The target is an S1 motif domain-containing protein from Lentzea.

Target sequence: MPVWFRRQPRYGPGVDEDQQRWERFSAHLELGQRFTGTVVLVPRPGAIGVFVDLGLPFGGFVDVLRLPREVERWPQVGTVTTFEVVWFDDRQQIRLKPLDPAYCA

Starting minibinder sequence: MEERFEELMEEALKILETPEEKYIFKDIVETRMEMIKYSLKKRGIPVSKSDQDEIKMLEKMLERLERLN

Co-folded model of the target and the binder:
């Protein structure tokens, strides 16, 4: 699993440089923003979702609720396609949905 | 078709095996709840029965996940 994929809550003050980098980066993110990305990990087909490399300092994640029920329709590792930002918060992860109808819920 | 959401969540819970998978799934459920709450605030209208039912189901899922450790 990529390191950026495994996020833990950080409640410590003052020296969380990763959180400060995320806050500066995410200040420029918008809901609905579009990216081309590569699926890099599918940890449990049918249950969790797919992790996406966007070529950015922070990774993307498409959860199972945004993917087809038919697991054979899920994008495989290595698939390059377009995504839309649907959410982001202090978890240092960009939540995405696929735009190509082949991979939509 | 919203009933597919509940069915999907129940099937996913059956196949989760590792603590990491369960943690990720809990994160998915929590994020969905936050998105619903944000959308409801933005609209500024009363919570519908459908929205209430979805939040209640997500809360039950979180309870089950907490018990699985």
């Amino acid at each position: 699993m990529p390191v950026w994929f495994r996020r833990q809550p950080r409640y410590g003050p003052g020296v969380d440089e990763d959180q400060q980098r995320w806050e500066r980066f995410s200040a420029h993110l918008e809901l609905g923003q579009r990216f081309t990305g590569t699926v890099v990990l599918v940890p449990r087909p049918g249950a969790i979702g797919v992790f996406v490399d966007l070529g950015l300092p922070f990774g993307g994640f498409v959860d199972v609720l945004r993917l087809p029920r038919e697991v054979e329709r899920w994008p495989q590792v290595g698939t390059v396609t377009t995504f839309e930002v649907v959410w982001f918060d202090d978890r240092q992860q960009i939540r995405l949905k696929p735009l190509d109808p082949a991979y939509c819920a | 078709m919203e009933e597919r959401f509940e069915e999907l969540m129940e099937e996913a819970l059956k196949i989760l095996e590792t603590p990491e998978e369960k943690y990720i799934f809990k994160d998915i459920v929590e994020t969905r709840m936050e998105m619903i709450k944000y959308s409801l605030k933005k609209r500024g209208i009363p919570v519908s029965k459908s929205d209430q039912d979805e939040i209640k189901m997500l809360e039950k899922m979180l309870e089950r996940l907490e018990r699985l450790n």

All structures and effects described here come from a prediction model, not from measurement, and real binding may differ.

## Design 1: D27A

D27A, in the binder's second helix, is predicted to be harmful. The edit trades a carboxylate for a methyl group, but the model places neither binder reliably on the target, so contacts cannot explain the loss. The starting sequence remains the parent, the best design so far.

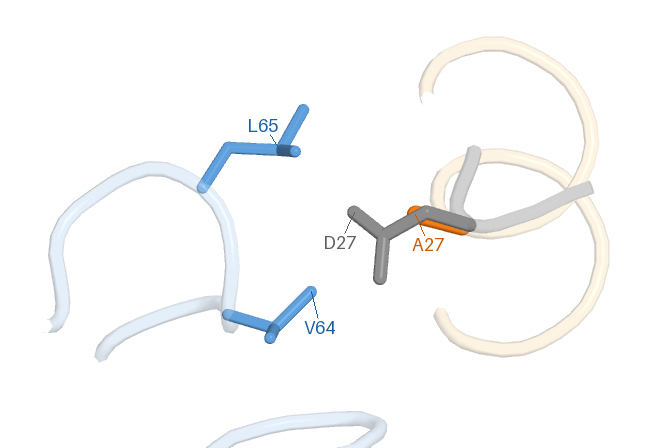
D27A near target V64 and L65, with the old binder laid onto the new pose, the old side chain gray, the new one orange and target residues blue. Throughout, dashed lines are the polar contacts of just the one model drawn; the text counts only contacts that most of the models share.

## Design 2: Y38L

The prediction for Y38L is essentially neutral. Replacing this aromatic ring in helix 2 with leucine leaves the binding position uncertain, and the parent keeps Y38.

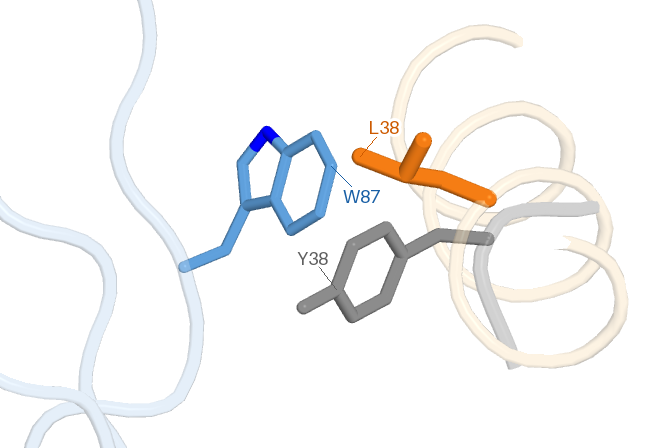
Y38L with target W87.

## Design 3: I24F

I24F is likewise predicted to make little difference. A larger hydrophobic side chain at this helix 2 position does not settle the pose, so the edit is dropped.

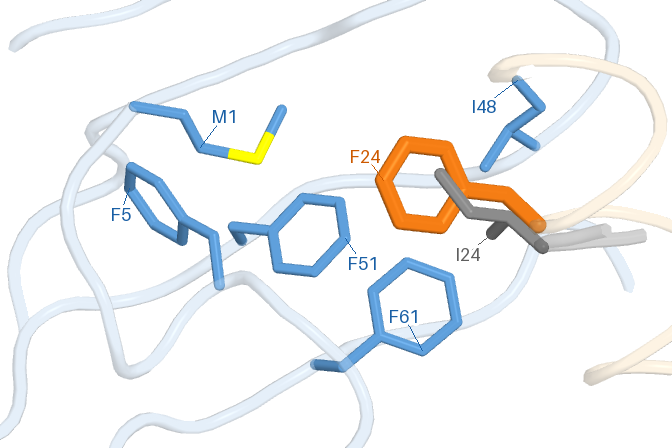
I24F with target M1, F5, I48, F51 and F61.

## Design 4: I15L

I15L, in helix 1, is predicted to be helpful. The binder now takes up a well-defined position, with L15 resting against target loop residues G46 and A47. Leucine branches farther from the backbone than isoleucine, which may suit both the helix and a close approach to these small residues. This design becomes the parent.

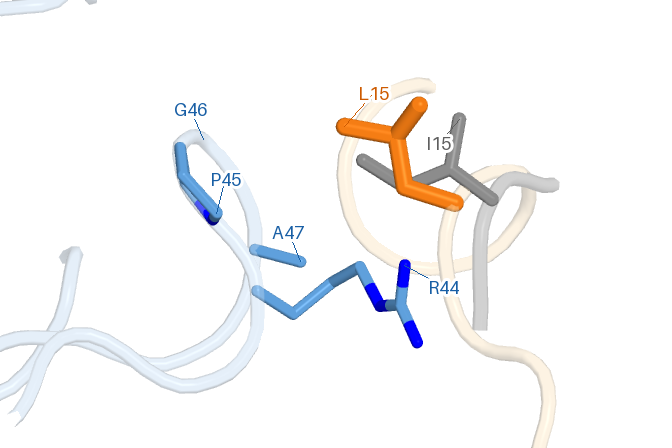
I15L beside target R44, P45, G46 and A47.

## Design 5: F5N

The model predicts that F5N is helpful. Old and new side chains in helix 1 both touch target L65, so that contact does not seem to need a large ring. Meanwhile, binder R4 no longer sits close to target R69, and relief of this repulsion between positive charges may explain the gain. N5 is carried forward.

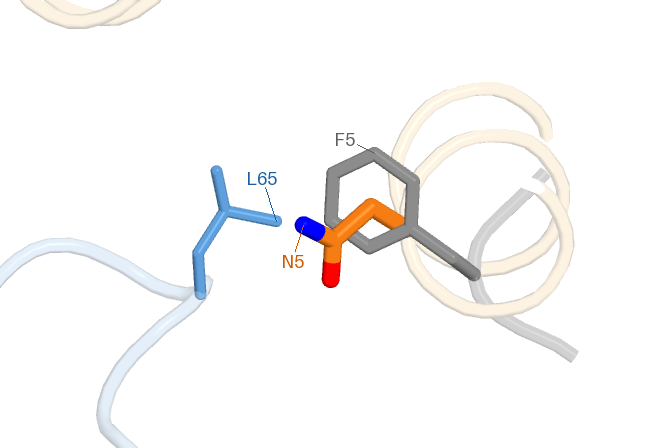
F5N beside target L65.

## Design 6: A12T

A12T is predicted to be very harmful. Threonine still meets target A47, as alanine did, but binder L15, one helical turn away, loses touch with target G46. The branched side chain probably holds helix 1 away from a loop that alanine lets it approach closely. The parent keeps A12.

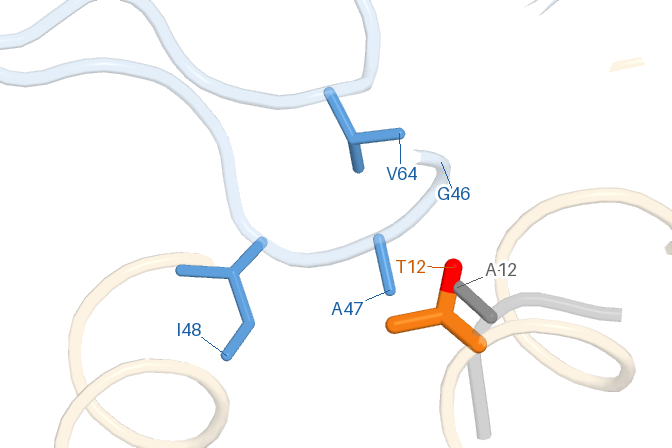
A12T with target G46, A47, I48 and V64.

## Design 7: E21R/R32N

Together, E21R/R32N in helix 2 are predicted to be severely harmful, and the binder loses its defined pose. In the parent, E21 lies against target R44 and I48 and forms a salt bridge with R44. Binder R32 touches target L65, close to the like charge of target R66. Putting a positive charge opposite R44 is a plausible cause, although the two edits cannot be separated. Neither is kept.

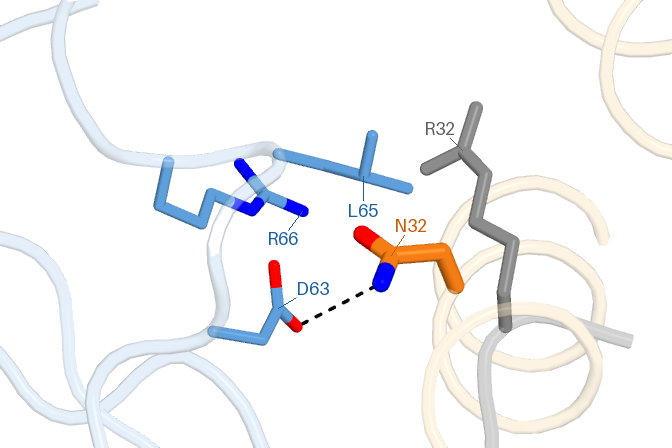
R32N with target D63, L65 and R66.

## Design 8: L8I/E21K

L8I/E21K is also predicted to be very harmful, again leaving no reliable pose. The parent's L8, in helix 1, makes hydrophobic contact with target V64 and L65, which isoleucine's different shape might disturb. E21K repeats the charge reversal opposite target R44. That shared feature suggests position 21 should stay acidic, though neither design tests it alone. The parent is unchanged.

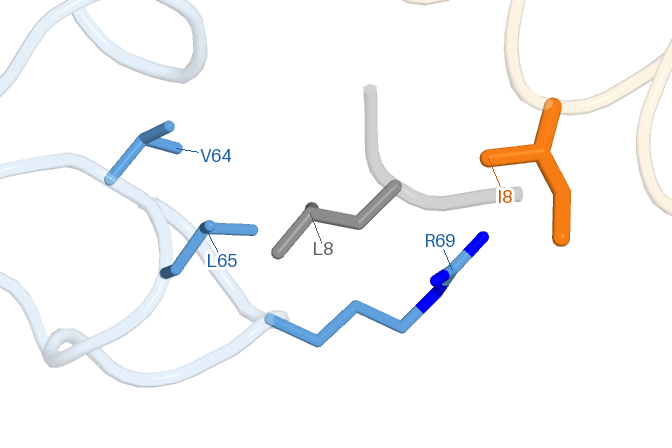
L8I with target V64, L65 and R69, the variant laid onto the earlier design's pose.

## Design 9: E7I

For E7I, in helix 1, the predicted effect is helpful. This comes despite giving up a salt bridge to target R69, which isoleucine only grazes. Elsewhere, binder L8 gains contact with R69, and binder R4 forms a hydrogen bond to the backbone of target L65. A better seating of the helix may outweigh the lost charge pair. I7 joins the parent.

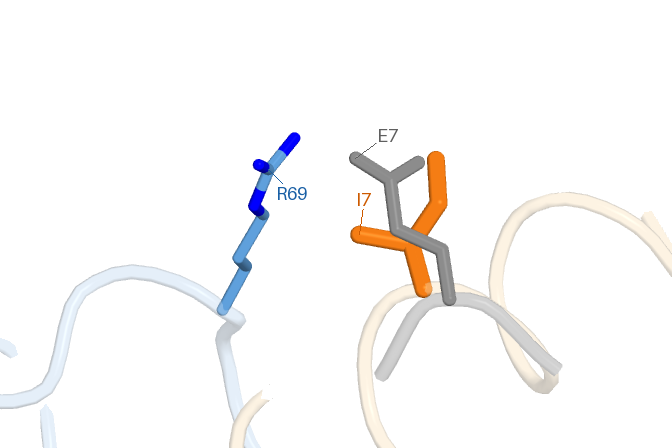
E7I beside target R69.

## Design 10: M35E

M35E is predicted to be harmful. Methionine in helix 2 lies against target strand residues V86 and W87. Glutamate keeps the W87 contact and gains a salt bridge to target R66, but loses V86. In this parent, the charge pair apparently does not repay the lost hydrophobic contact, and M35 stays.

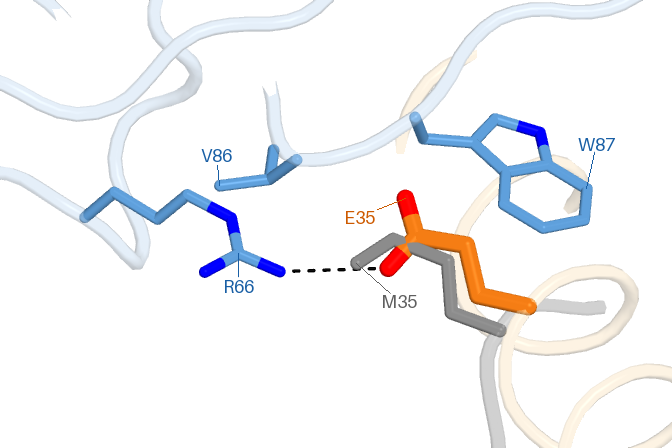
M35E with target R66, V86 and W87.

## Design 11: I28M

A strongly harmful effect is predicted for I28M. Methionine retains isoleucine's contacts with target I48, F61 and D63 and also reaches V64, but its neighbors in helix 2 rearrange. Binder D27 loses its salt bridge to target R95, while binder T31 loses its hydrogen bond to R95 and its contact with target W87.

New contacts, from T31 to target R91 and a salt bridge from binder R32 to target D63, do not appear to compensate. The longer side chain may push the helix out of place. The parent keeps I28.

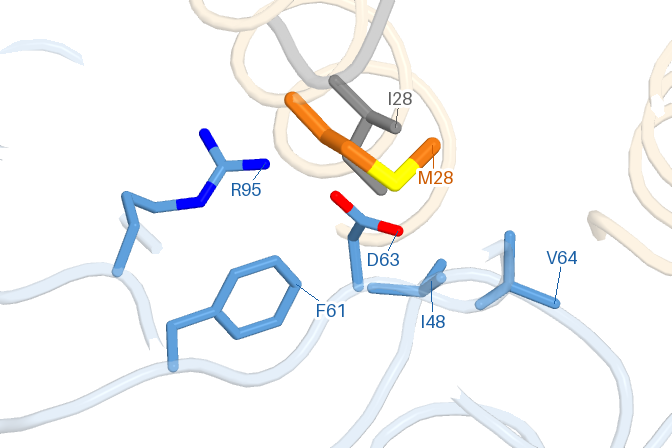
I28M with target I48, F61, D63, V64 and R95.

## Design 12: E21D/I24L

The pair E21D/I24L is predicted to be helpful. The shorter aspartate preserves the salt bridge to target R44 but no longer touches target I48. L24 keeps isoleucine's contact with I48 and adds target P43, while binder L16 loses contact with I48. Both edits preserve their chemistry and may refine the fit around this loop, but their contributions cannot be told apart. Both are carried forward.

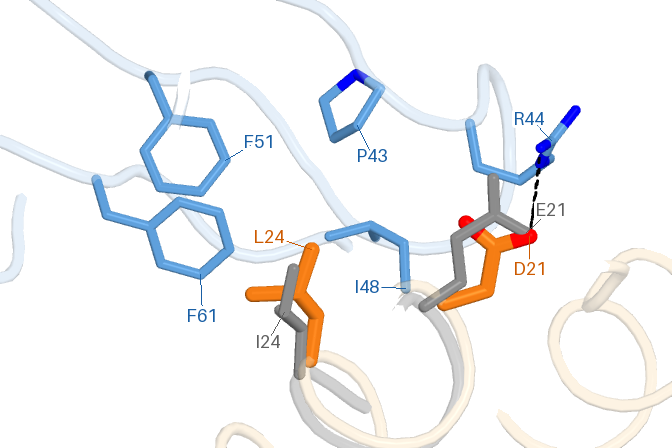
E21D/I24L with target P43, R44, I48, F51 and F61.

## Design 13: R32H/S39K/L65V

R32H/S39K/L65V is a helpful combination in the prediction. Histidine keeps the contact with target L65, removes the charge clash with target R66, and both touches and hydrogen-bonds to target D63. Binder positions 39, in helix 2, and 65, in helix 3, make no consistent target contact before or after. R32H therefore offers the most direct explanation, although it is not tested alone. All three edits enter the parent.

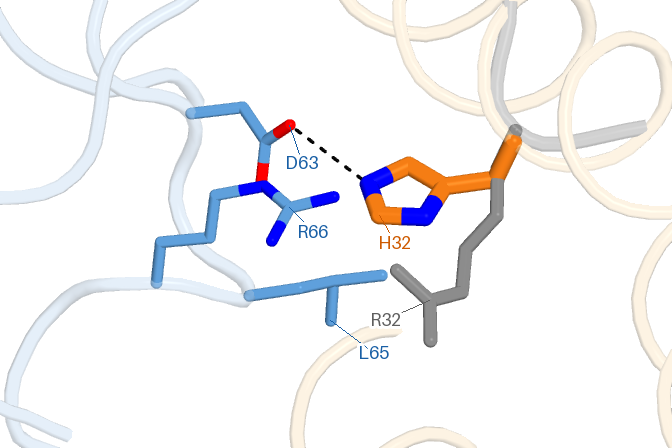
R32H with target D63, L65 and R66.

## Design 14: H32M

H32M is predicted to be harmful. Methionine still touches target L65 but loses both the contact and the hydrogen bond with target D63. Binder L24 picks up contact with target P43, evidently too little to offset this. Hydrophobic contact alone seems to serve position 32 less well than a ring that can also hydrogen-bond, and H32 stays.

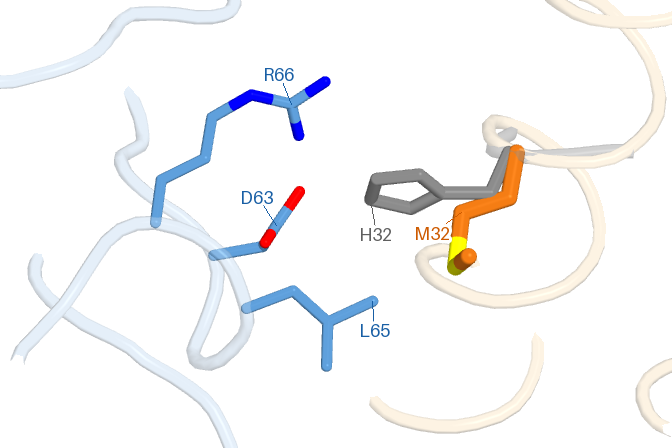
H32M with target D63, L65 and R66.

## Design 15: N5F/D21E/H32R

N5F/D21E/H32R restores three starting residues and is predicted to be highly harmful. Binder F5 still touches target L65, and E21 still pairs with target R44. R32, however, gives up histidine's interactions with target D63 and L65 and sits near the positive charge of R66 again.

Binder R4 also loses its hydrogen bond to the backbone of target L67, while binder E20 gains contact with target M1. The damage could arise in either helix, so no single edit can be blamed. None is kept.

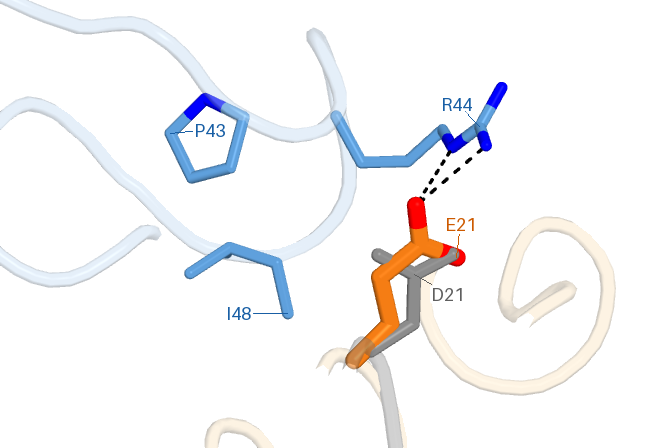
D21E with target P43, R44 and I48.

## Design 16: M35E

In the current parent, M35E is predicted to be harmless but no improvement. Glutamate again touches target W87 and forms a salt bridge with target R66. This time methionine has only W87 as a partner, with no V86 contact to lose, which may be why the edit costs less than in design 10. The parent retains M35.

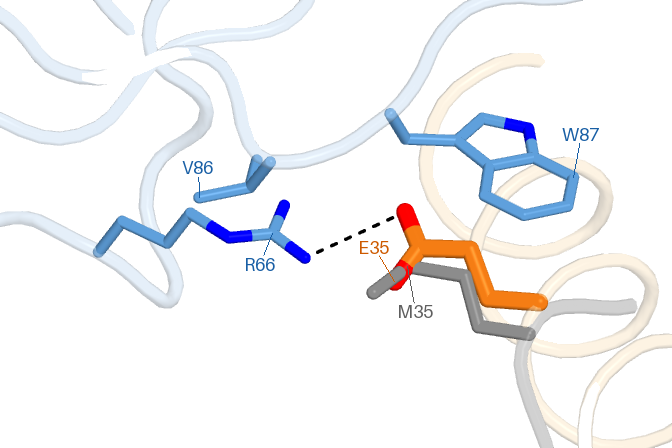
M35E with target R66, V86 and W87.

## What the target favors

Design 13 is the best overall. It carries F5N/E7I/I15L/E21D/I24L/R32H/S39K/L65V, has a confidently modelled interface, and is predicted to be far better than the start.

Final sequence: MEERNEILMEEALKLLETPEDKYLFKDIVETHMEMIKYKLKKRGIPVSKSDQDEIKMLEKMLERVERLN

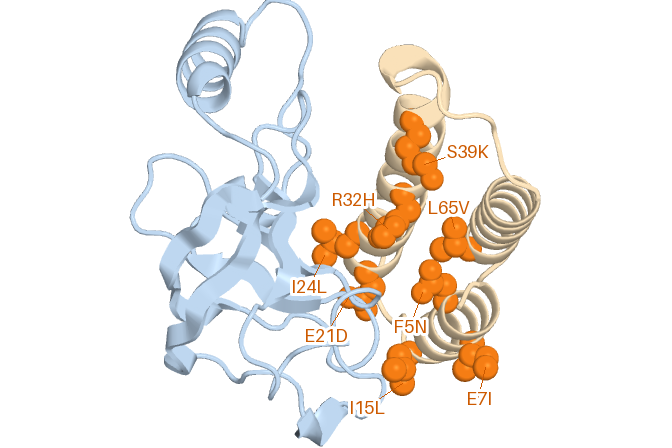
The final complex, with the target pale blue, the binder pale orange and side chains that differ from the start as orange spheres.

In helix 1, the predictions favor a close fit to the target's loops: small A12 against target A47, and leucine at 15 against G46 and A47. Binder N5, L8 and M9 gather around target L65, with asparagine preferred to phenylalanine at 5. Binder R4 hydrogen-bonds to the backbone of target L65 and L67. Position 7 does better with isoleucine than glutamate, and binder E11 pairs with target R69 in the final model.

In helix 2, they favor hydrophobic L24 against target I48, compact I28 against I48 and F61, and histidine at 32 to hydrogen-bond with target D63. Binder T31, M35 and Y38 cover target W87, and T31 also hydrogen-bonds to R95. Acidic binder residues meet the target's arginines: E17 and D21 pair with R44, E20 with R6, D27 with R91 and R95, and E34 with R91, although E34 also lies near the like charge of target D89.

The predictions argue against added bulk at 12, methionine at 28 or 32, and probably positive charges facing target R44 or R66. They also caution against pursuing salt bridges for their own sake, since the one from position 35 brings no gain in either parent.